# An antibody Fv at the helices of FlgB

The starting design is an antibody Fv modelled against the flagellar basal body rod protein FlgB from Alphaproteobacteria. All structures and binding effects described here are inferred by computation, not observed.

Target sequence: MDQLSSVLLIKALDGLSARAVVTANNIANASTPGYRPMRVSFEAELSQAAAGGPAAAASVMPRIETMADRGFGTDLRLDLELATASSTAARYTALVEVLSRQLQMQSLAARGSL

Starting design: VH: DVQLQESGPSLVKPSQTLSLTCSVTGDSISSGPWSWIRKFPGNRLEYMGYVFSSENPYYNPSLKSRISITRDTSKNQYYLDLNSVTTEDTATYYCANYGLEYWGQGTLVTVSA VL: DIVLTQSPATLSVTPGNSVSLSCRASQSVDLNLHWYQQKSHESPRLLIKYAMILMSGIPSRFRGRGRGTRFRLSINSVETEDFGMYFCQQANVGLATFGGGTKLEIK

Predicted starting complex, target first:
């Protein structure tokens, strides 16, 4: 796995991990008065930084922000949070399996002198 | 690059409140959660908690009754307050980002009479 | 809480030899296990994320492996700058926890 791919994978896993935590907090506080739901963004910034190479991609950090109340209502949509949790877990698992496959390929290459 | 720097007193008396400041440059502290970690004599590391906003902190349960982590986005700083300290709170205190990728240099705080 | 147990507590090695450090988790953390180095009078330095991914600027003699509850950090041909403390850390769900550390020292 080349340097850029490794950085992108780390940053994607970091972003998904942050989103999982934030989404879990939103779900746990769905009935808490005054709670301000949060969301995580990173995919667009990471995709844009990837064109600039490994150093640019490495500087990307997930952004976590409180949802604004202007024009969108204040109520937490629990069904949307649960959907986000599910898709986040699926994407995280998929990237972890990519890592596992890369480790297996490296091990086979070393043993087989491929 | 993101840089973090701890500041505060190096000596605190028992029963007082330990108060530390972390100054962040190279990123806005509103971009994510920020952490406090301490290292005791004997090399044991303890994650103390993090803050998103003053209303969304997460604290280690062992410290929950004594700890407060807050932030001031206008100064790009976040803070640790640990109440009712004892000599067992003597440690090197680090600030770090949530992912524990960027750490301050650490500040030793000694609690003694 | 997830307890991380590192072994051995101290590992004495002659430069040029290879070593392997162990970290065991009390329950599965999948690949959410990270490795740090801390030299005297320095802050912890992140070496490896997600059990196996080397951070930028970390020498290729460092290698991480493991999944679930058993993890190892290998250093191939230890150099003098590698001596210091090594910590594993997990952040699966809830509170991040650290292992007790392995001190790598010169024989």
């Amino acid at each position: 796995m080349d340097q850029l791919s490794s950085v992108l994978l780390i940053k994607a896993l970091d972003g998904l991990s942050a989103r999982a935590v934030v989404t879990a907090n939103n779900i746990a506080n769905a009935s808490t008065p005054g709670y301000r739901p949060m969301r995580v963004s990173f995919e667009a910034e990471l995709s844009q930084a990837a064109a600039g190479g490994p150093a640019a991609a490495a500087s990307v950090m997930p952004r976590i922000e409180t949802m604004a109340d202007r024009g969108f209502g204040t109520d937490l949509r629990l069904d949307l949070e649960l959907a986000t949790a599910s898709s986040t877990a699926a994407r995280y698992t998929a990237l972890v399996e990519v890592l596992s496959r890369q480790l297996q390929m490296q091990s086979l290459a070393a043993r087989g002198s491929l | 690059d993101v840089q973090l720097q701890e500041s505060g007193p190096s000596l605190v008396k028992p029963s007082q409140t330990l108060s530390l400041t972390c100054s962040v440059t190279g990123d806005s502290i509103s971009s994510g959660p920020w952490s406090w970690i301490r290292k005791f004599p004997g090399n044991r590391l303890e994650y103390m908690g993090y803050v998103f906003s003053s209303e969304n902190p997460y604290y280690n349960p062992s410290l929950k009754s004594r700890i407060s982590i807050t932030r001031d986005t206008s100064k790009n700083q976040y803070y640790l307050d640990l109440n009712s300290v004892t000599t067992e709170d003597t440690a090197t205190y680090y600030c770090a980002n949530y992912g524990l990728e960027y750490w301050g240099q650490g500040t030793l705080v000694t609690v003694s009479a | 809480d997830i307890v991380l147990t590192q072994s051995p507590a101290t590992l004495s090695v002659t430069p040029g030899n290879s070593v392997s450090l162990s970290c065991r988790a009390s329950q599965s953390v999948d690949l959410n296990l990270h490795w740090y180095q801390q030299k005297s009078h320095e802050s912890p330095r992140l070496l490896i994320k997600y059990a196996m991914i080397l951070m930028s600027g970390i020498p290729s003699r460092f290698r991480g492996r493991g999944r679930g509850t058993r993890f190892r950090l290998s250093i191939n041909s230890v150099e003098t700058e590698d001596f210091g403390m090594y910590f594993c850390q997990q952040a699966n769900v809830g509170l991040a926890t650290f292992g007790g550390g392995t001190k790598l020292e010169i024989k």

Residues are numbered sequentially along each chain, not by an antibody convention.

The light chain lies across the target's helices. Its Leu31, Met52 and Ile53 gather around target Leu99, its Lys49 and Tyr50 engage target Asp14, and its Arg67 pairs with target Glu97. Heavy-chain Ser31, Pro33 and Phe52 meet target Ile64 on a strand, while heavy-chain Glu101 forms a salt bridge with target Lys11. Each trial mutates the best design so far, called the parent.

## Trial 1: heavy-chain Tyr98Phe, light-chain Ile53Leu

Heavy-chain Tyr98 grazes target Val21, and light-chain Ile53 rests on target Leu9, Ile10 and Leu99. When binding is assessed, the variant is predicted to bind more strongly than the starting design and becomes the parent.

Phe98 settles against target Ala18 and Val21, while Leu53 keeps Ile10 and Leu99. Removing a hydroxyl may suit the nonpolar patch, and leucine's branching may fit the helices better, but the two effects cannot be separated.

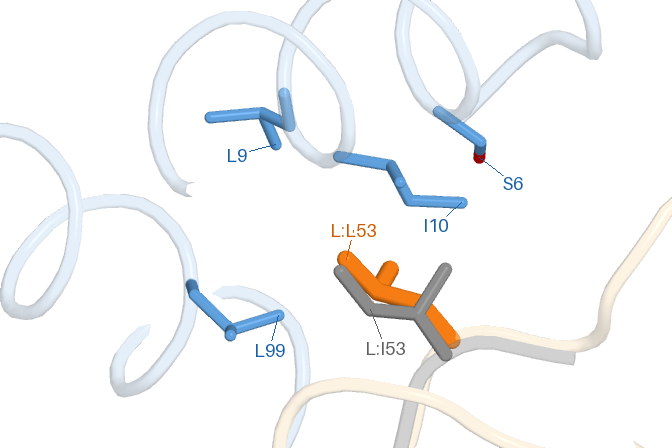
Light-chain Ile53Leu beside target Ser6, Leu9, Ile10 and Leu99, with the old side chain gray, the new one orange and target residues blue. Here and below, any dashes link polar atoms that lie close in one sampled model; the description keeps to bonds found in a majority of the models.

## Trial 2: heavy-chain Phe52Tyr, light-chain Met52Ser/Leu53Lys

Heavy-chain Phe52 touches target Val21, Val22, Met38 and Ile64. Light-chain Met52 meets target Leu99, Gln102 and Leu103, and Leu53 meets target Ile10 and Leu99. Engineered into the parent, these mutations greatly loosen predicted binding and are dropped.

The pose changes. Tyr52 gains a hydrogen bond to target Asn25, but Ser52 and Lys53 find no lasting contact. Placing polar and charged groups against a hydrophobic surface is a plausible cause.

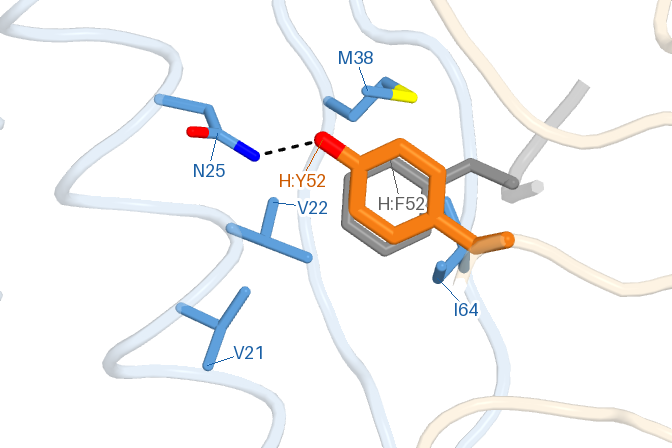
Heavy-chain Phe52Tyr with target Val21, Val22, Asn25, Met38 and Ile64.

## Trial 3: heavy-chain Glu55Asp, light-chain Leu53Ile

Heavy-chain Glu55 has no consistent partner, while light-chain Leu53 lies on target Ile10 and Leu99. If the parent undergoes these mutations, its complex is expected to form less readily, so neither is kept.

Asp55 only brushes target Arg36. Ile53 retains both partners, but light-chain Tyr50 loses its hydrogen bond to the backbone of target Asp14. The β-branched isoleucine may subtly disturb the loop.

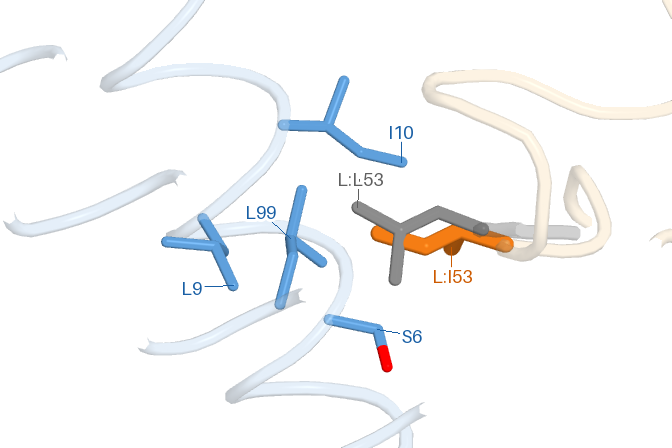
Light-chain Leu53Ile with target Ser6, Leu9, Ile10 and Leu99.

## Trial 4: heavy-chain Glu101Asp, light-chain Asp30Glu/Leu53Ile

Heavy-chain Glu101 pairs with target Lys11 but lies near the like-charged Asp14. Light-chain Asp30 skims target Val96, and Leu53 covers target Ile10 and Leu99. Per the model, the combination probably impairs recognition, and the parent stays.

Glu30 and Ile53 keep the old contacts. The shorter Asp101 loses the salt bridge yet remains near target Asp14, which may leave repulsion without compensation.

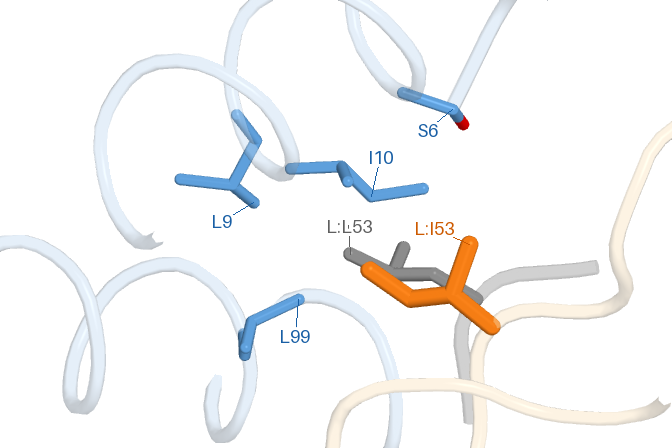
Light-chain Leu53Ile amid target Ser6, Leu9, Ile10 and Leu99.

## Trial 5: heavy-chain Glu101Trp

A large aromatic replaces the glutamate that sits by target Lys11 and Asp14. Versus the parent, Glu101Trp is predicted to bind worse and is discarded.

Trp101 gives up the salt bridge, contacts target Ile10, Lys11 and Ala58, and hydrogen-bonds to Asp14. Further hydrogen bonds appear, from heavy-chain Ser31 to target Arg63 and from light-chain Ser56 to target Gln3. These gains do not explain the result, though the bulky ring may be hard to accommodate.

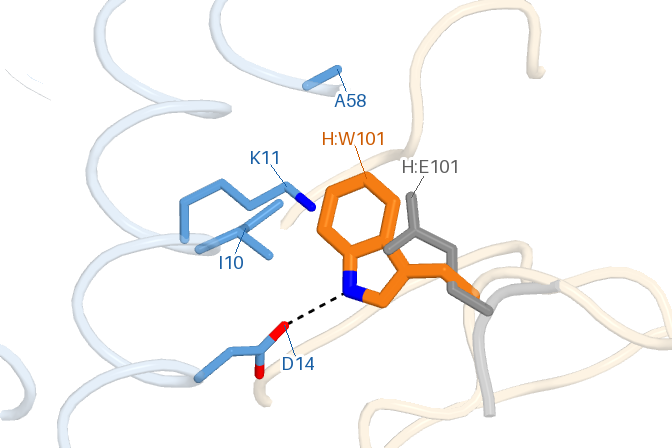
Heavy-chain Glu101Trp with target Ile10, Lys11, Asp14 and Ala58.

## Trial 6: heavy-chain Glu101Asp, light-chain Leu53Ile

This pair alters the heavy-chain partner of target Lys11 and the light-chain leucine on target Ile10 and Leu99, leaving light-chain Asp30 intact. The variant is computed to bind less strongly than the parent and is set aside.

Asp101 again lacks the salt bridge and stays near target Asp14, so Asp30Glu is not needed for the decline. Ile53, its contacts unchanged, has now appeared in three weaker variants, although never alone.

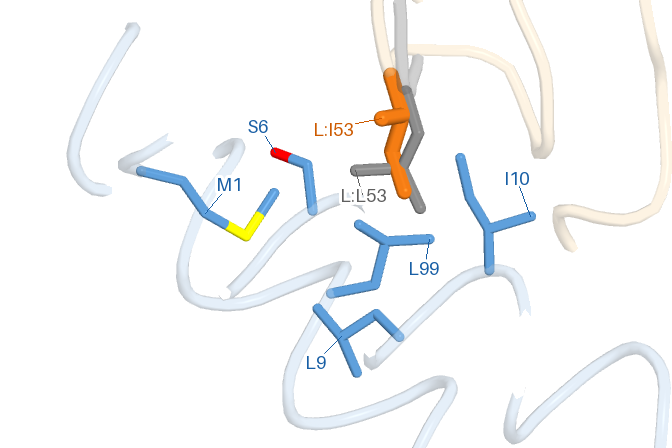
Light-chain Leu53Ile with target Met1, Ser6, Leu9, Ile10 and Leu99.

## Trial 7: light-chain Met52Ala

Light-chain Met52 reaches across target Leu99, Gln102 and Leu103. Introduced into the parent, Met52Ala tightens predicted binding and is carried forward.

Ala52 touches only target Leu103, while neighbouring Leu53 gains target Met1. Heavy-chain Asn56 leaves target Met38, and heavy-chain Glu101 is no longer close to target Asp14. A small nonpolar side chain may let the loop seat more comfortably. Serine is also small, but it is polar and was tried only alongside other mutations.

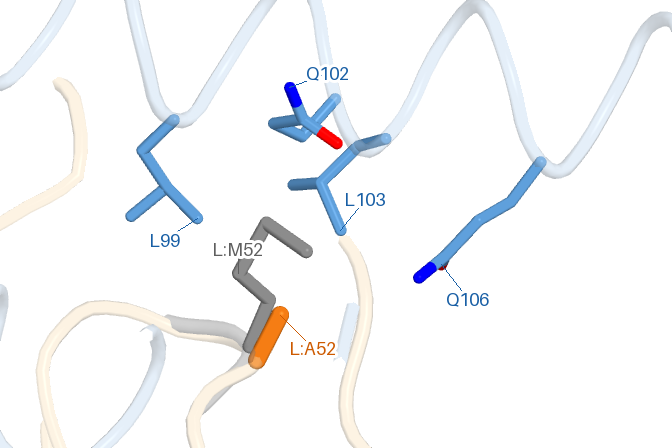
Light-chain Met52Ala with target Leu99, Gln102, Leu103 and Gln106.

## Trial 8: heavy-chain Tyr50Phe, light-chain Leu31Val

Heavy-chain Tyr50 lightly contacts target Val21 and Asn25, and light-chain Leu31 spans target Val96 and Leu99. With these mutations, the complex is expected to form about as readily, and the parent is retained.

Phe50 grazes only Val21, Val31 reaches only Val96, and light-chain Lys49 loses target Ile10. The lost contacts appear individually modest.

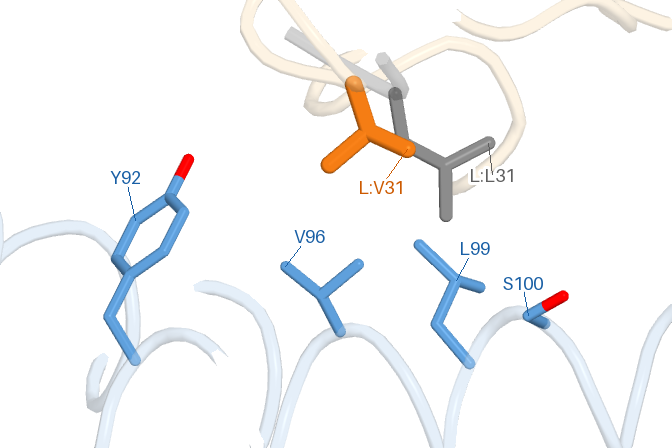
Light-chain Leu31Val with target Tyr92, Val96, Leu99 and Ser100.

## Trial 9: light-chain Leu54Arg

Light-chain Leu54 makes only glancing contact with target Ile10. Per the model, Leu54Arg probably leaves recognition intact, and it is not adopted.

Arg54 skims target Ser6 and Ile10 without forming a salt bridge, suggesting a tolerant position at the rim. Elsewhere, heavy-chain Ser31 regains a backbone hydrogen bond with target Ile64, while heavy-chain Glu101 again nears target Asp14.

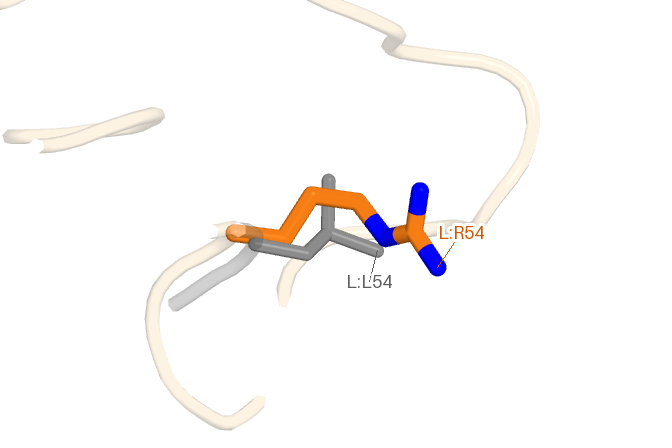
Light-chain Leu54Arg, with no target residue near enough to be drawn.

## Trial 10: heavy-chain Ser54Asp/Gly99Ser, light-chain Met55Gln

Neither heavy-chain residue holds a steady contact, and light-chain Met55 just reaches target Ile10. Versus the parent, the variant is predicted to bind about equally well, so the parent stands.

Asp54 remains unengaged, Ser99 brushes target Asp14, and Gln55 grazes Ile10 as methionine does. All three seem too peripheral for these changes to matter much.

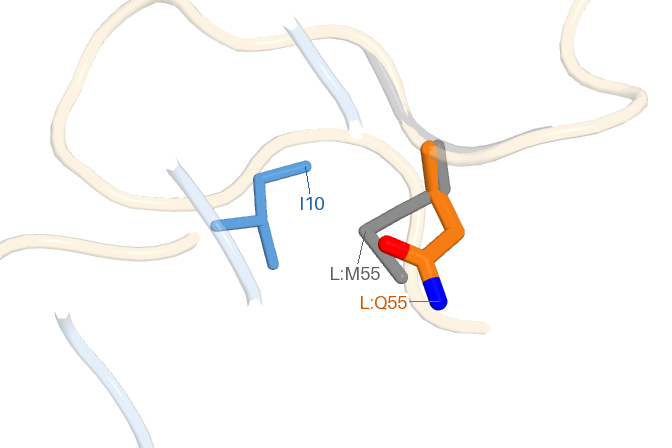
Light-chain Met55Gln beside target Ile10.

## Trial 11: heavy-chain Phe98Leu

Heavy-chain Phe98 leans on target Val21. The Phe98Leu variant is predicted to bind about as strongly as the parent, which keeps phenylalanine.

Leu98 makes no persistent contact, and light-chain Lys49 loses target Ile10. The ring's contact thus appears dispensable in this parent.

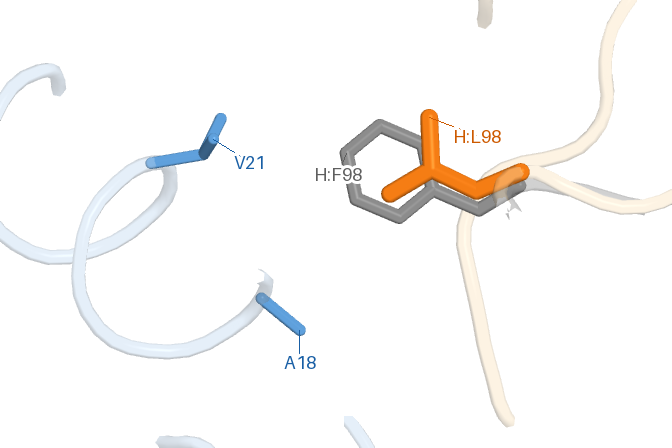
Heavy-chain Phe98Leu with target Ala18 and Val21.

## Trial 12: heavy-chain Pro33Ile/Glu101Gly, light-chain Met55Gln

Heavy-chain Pro33 rests on target Ile64, heavy-chain Glu101 pairs with target Lys11, and light-chain Met55 skims target Ile10. Built into the parent, these mutations tighten predicted binding, and all are carried forward.

Ile33 bridges target Ala18 and Ile64, Gly101 makes no steady contact, and Gln55 still grazes Ile10. Heavy-chain Ser31 gains hydrogen bonds to target Arg63 and the Ile64 backbone, and heavy-chain Asn56 meets target Asn25. Fuller hydrophobic packing may help, as may removing an acid near target Asp14 without adding bulk. No mutation is isolated, but the Lys11 salt bridge appears expendable here.

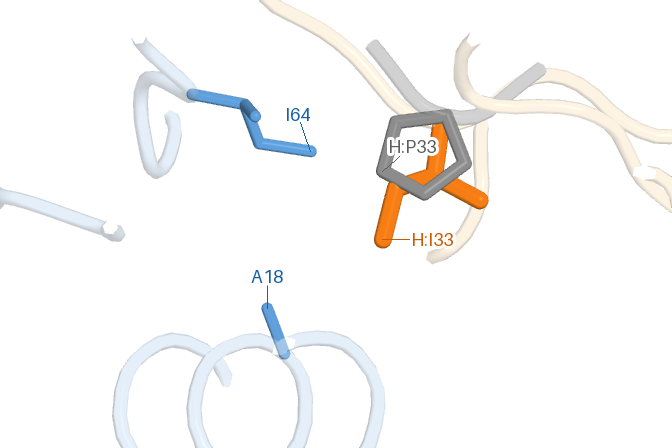
Heavy-chain Pro33Ile with target Ala18 and Ile64.

## Trial 13: heavy-chain Ser54Asp, light-chain Leu54Arg

Heavy-chain Ser54 has no regular partner, and light-chain Leu54 brushes target Ser6 and Ile10. If the parent takes both mutations, the complex is expected to form about as readily, and neither is retained.

Asp54 stays free, Arg54 makes a backbone hydrogen bond to target Ser6, and heavy-chain Ser53 gains target Met38. Neither new charge finds a counterpart, which may explain the lack of effect.

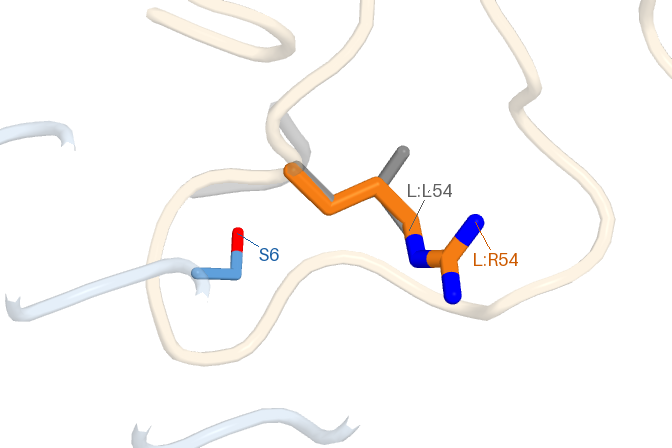
Light-chain Leu54Arg beside target Ser6.

## Trial 14: light-chain Leu31Ile/Leu53Phe/Gly94Met

Leu31 contacts target Val96 and Leu99, Leu53 nestles among target Met1, Ser6, Leu9, Ile10 and Leu99, and Gly94 has no steady partner. Per the model, the combination probably impairs recognition, and it is dropped.

Ile31 loses Leu99, Phe53 trades Met1, Ser6 and Leu9 for target Leu103, and Met94 reaches target Ala24. Heavy-chain contacts also rearrange: among the changes, Ile33 loses target Ala18, Phe52 loses Ile64, and Asn56 loses its hydrogen bond to Asn25. The larger side chains may shift the whole Fv.

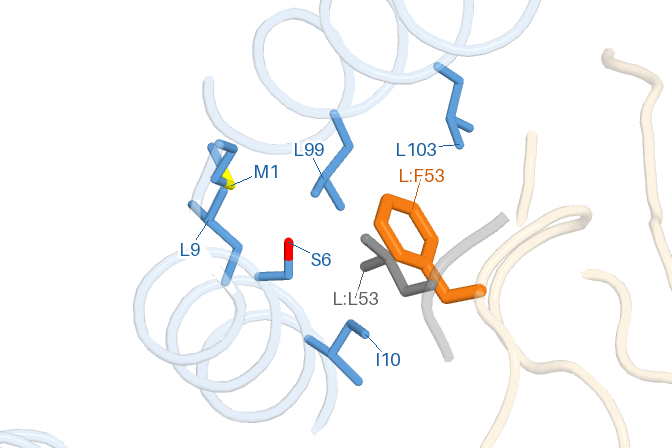
Light-chain Leu53Phe with target Met1, Ser6, Leu9, Ile10, Leu99 and Leu103.

## Trial 15: heavy-chain Asn97Tyr, light-chain Val93Asn

Heavy-chain Asn97 lies against target Met61, while light-chain Val93 has no lasting contact. Versus the parent, the pair is predicted to bind worse and is not kept.

Tyr97 still meets Met61, and Asn93 grazes target Val21. Light-chain Leu31 gains target Ser100, and heavy-chain Asn56 loses its packing against target Asn25. These small shifts offer no clear explanation.

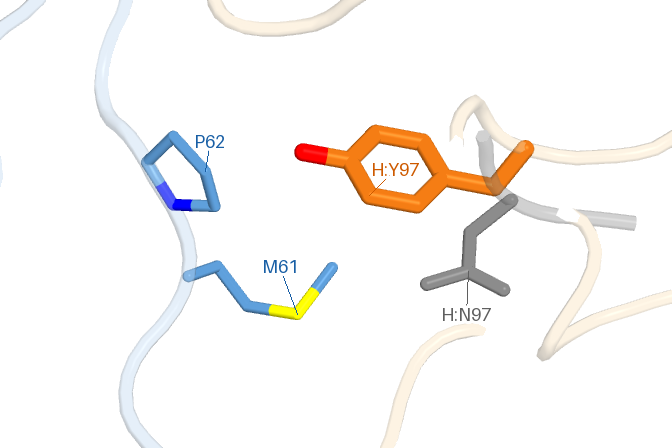
Heavy-chain Asn97Tyr with target Met61 and Pro62.

## The resulting design

The best design comes from trial 12 and carries heavy-chain Pro33Ile/Tyr98Phe/Glu101Gly and light-chain Met52Ala/Ile53Leu/Met55Gln. It is predicted to bind far better than the starting design, with a confidently modelled interface.

Final design: VH: DVQLQESGPSLVKPSQTLSLTCSVTGDSISSGIWSWIRKFPGNRLEYMGYVFSSENPYYNPSLKSRISITRDTSKNQYYLDLNSVTTEDTATYYCANFGLGYWGQGTLVTVSA VL: DIVLTQSPATLSVTPGNSVSLSCRASQSVDLNLHWYQQKSHESPRLLIKYAALLQSGIPSRFRGRGRGTRFRLSINSVETEDFGMYFCQQANVGLATFGGGTKLEIK

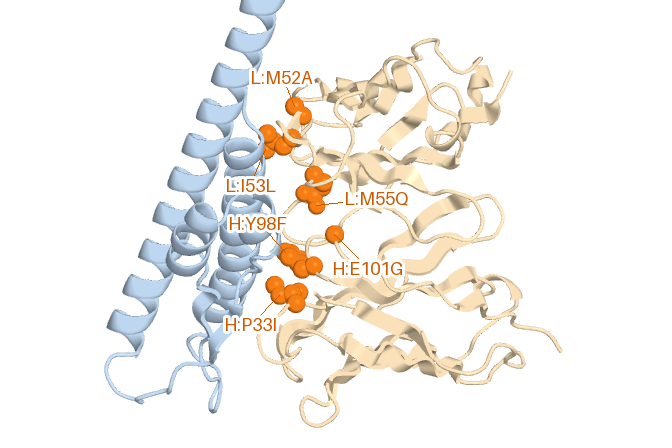
The final complex, with the target pale blue, the binder pale orange and side chains that differ from the start as orange spheres.

## What FlgB asks of a binder

The predictions favor two hydrophobic anchors. On the helices, light-chain Leu53 fits against target Leu9, Ile10 and Leu99, supported by Leu31 and a small nonpolar residue at light-chain 52. Around target Ala18, Val22, Met38 and Ile64, the favored design places an aliphatic side chain at heavy-chain 33 and an aromatic at heavy-chain 52.

Polar contacts frame these anchors in the model, though most go untested by mutation. Light-chain Lys49 and Tyr50 engage target Asp14, and light-chain Arg67 engages target Glu97 and Ser100. Heavy-chain Asp27 and Ser31 meet target Arg63, and heavy-chain Asn56 hydrogen-bonds to target Asn25.

The predictions disfavor tryptophan at heavy-chain 101 and, on evidence from combined mutations only, aspartate there and lysine, isoleucine or phenylalanine at light-chain 53. New charges at position 54 of either chain offer little. Overall, they favor side chains that fit the hydrophobic patches closely over those that merely add contacts.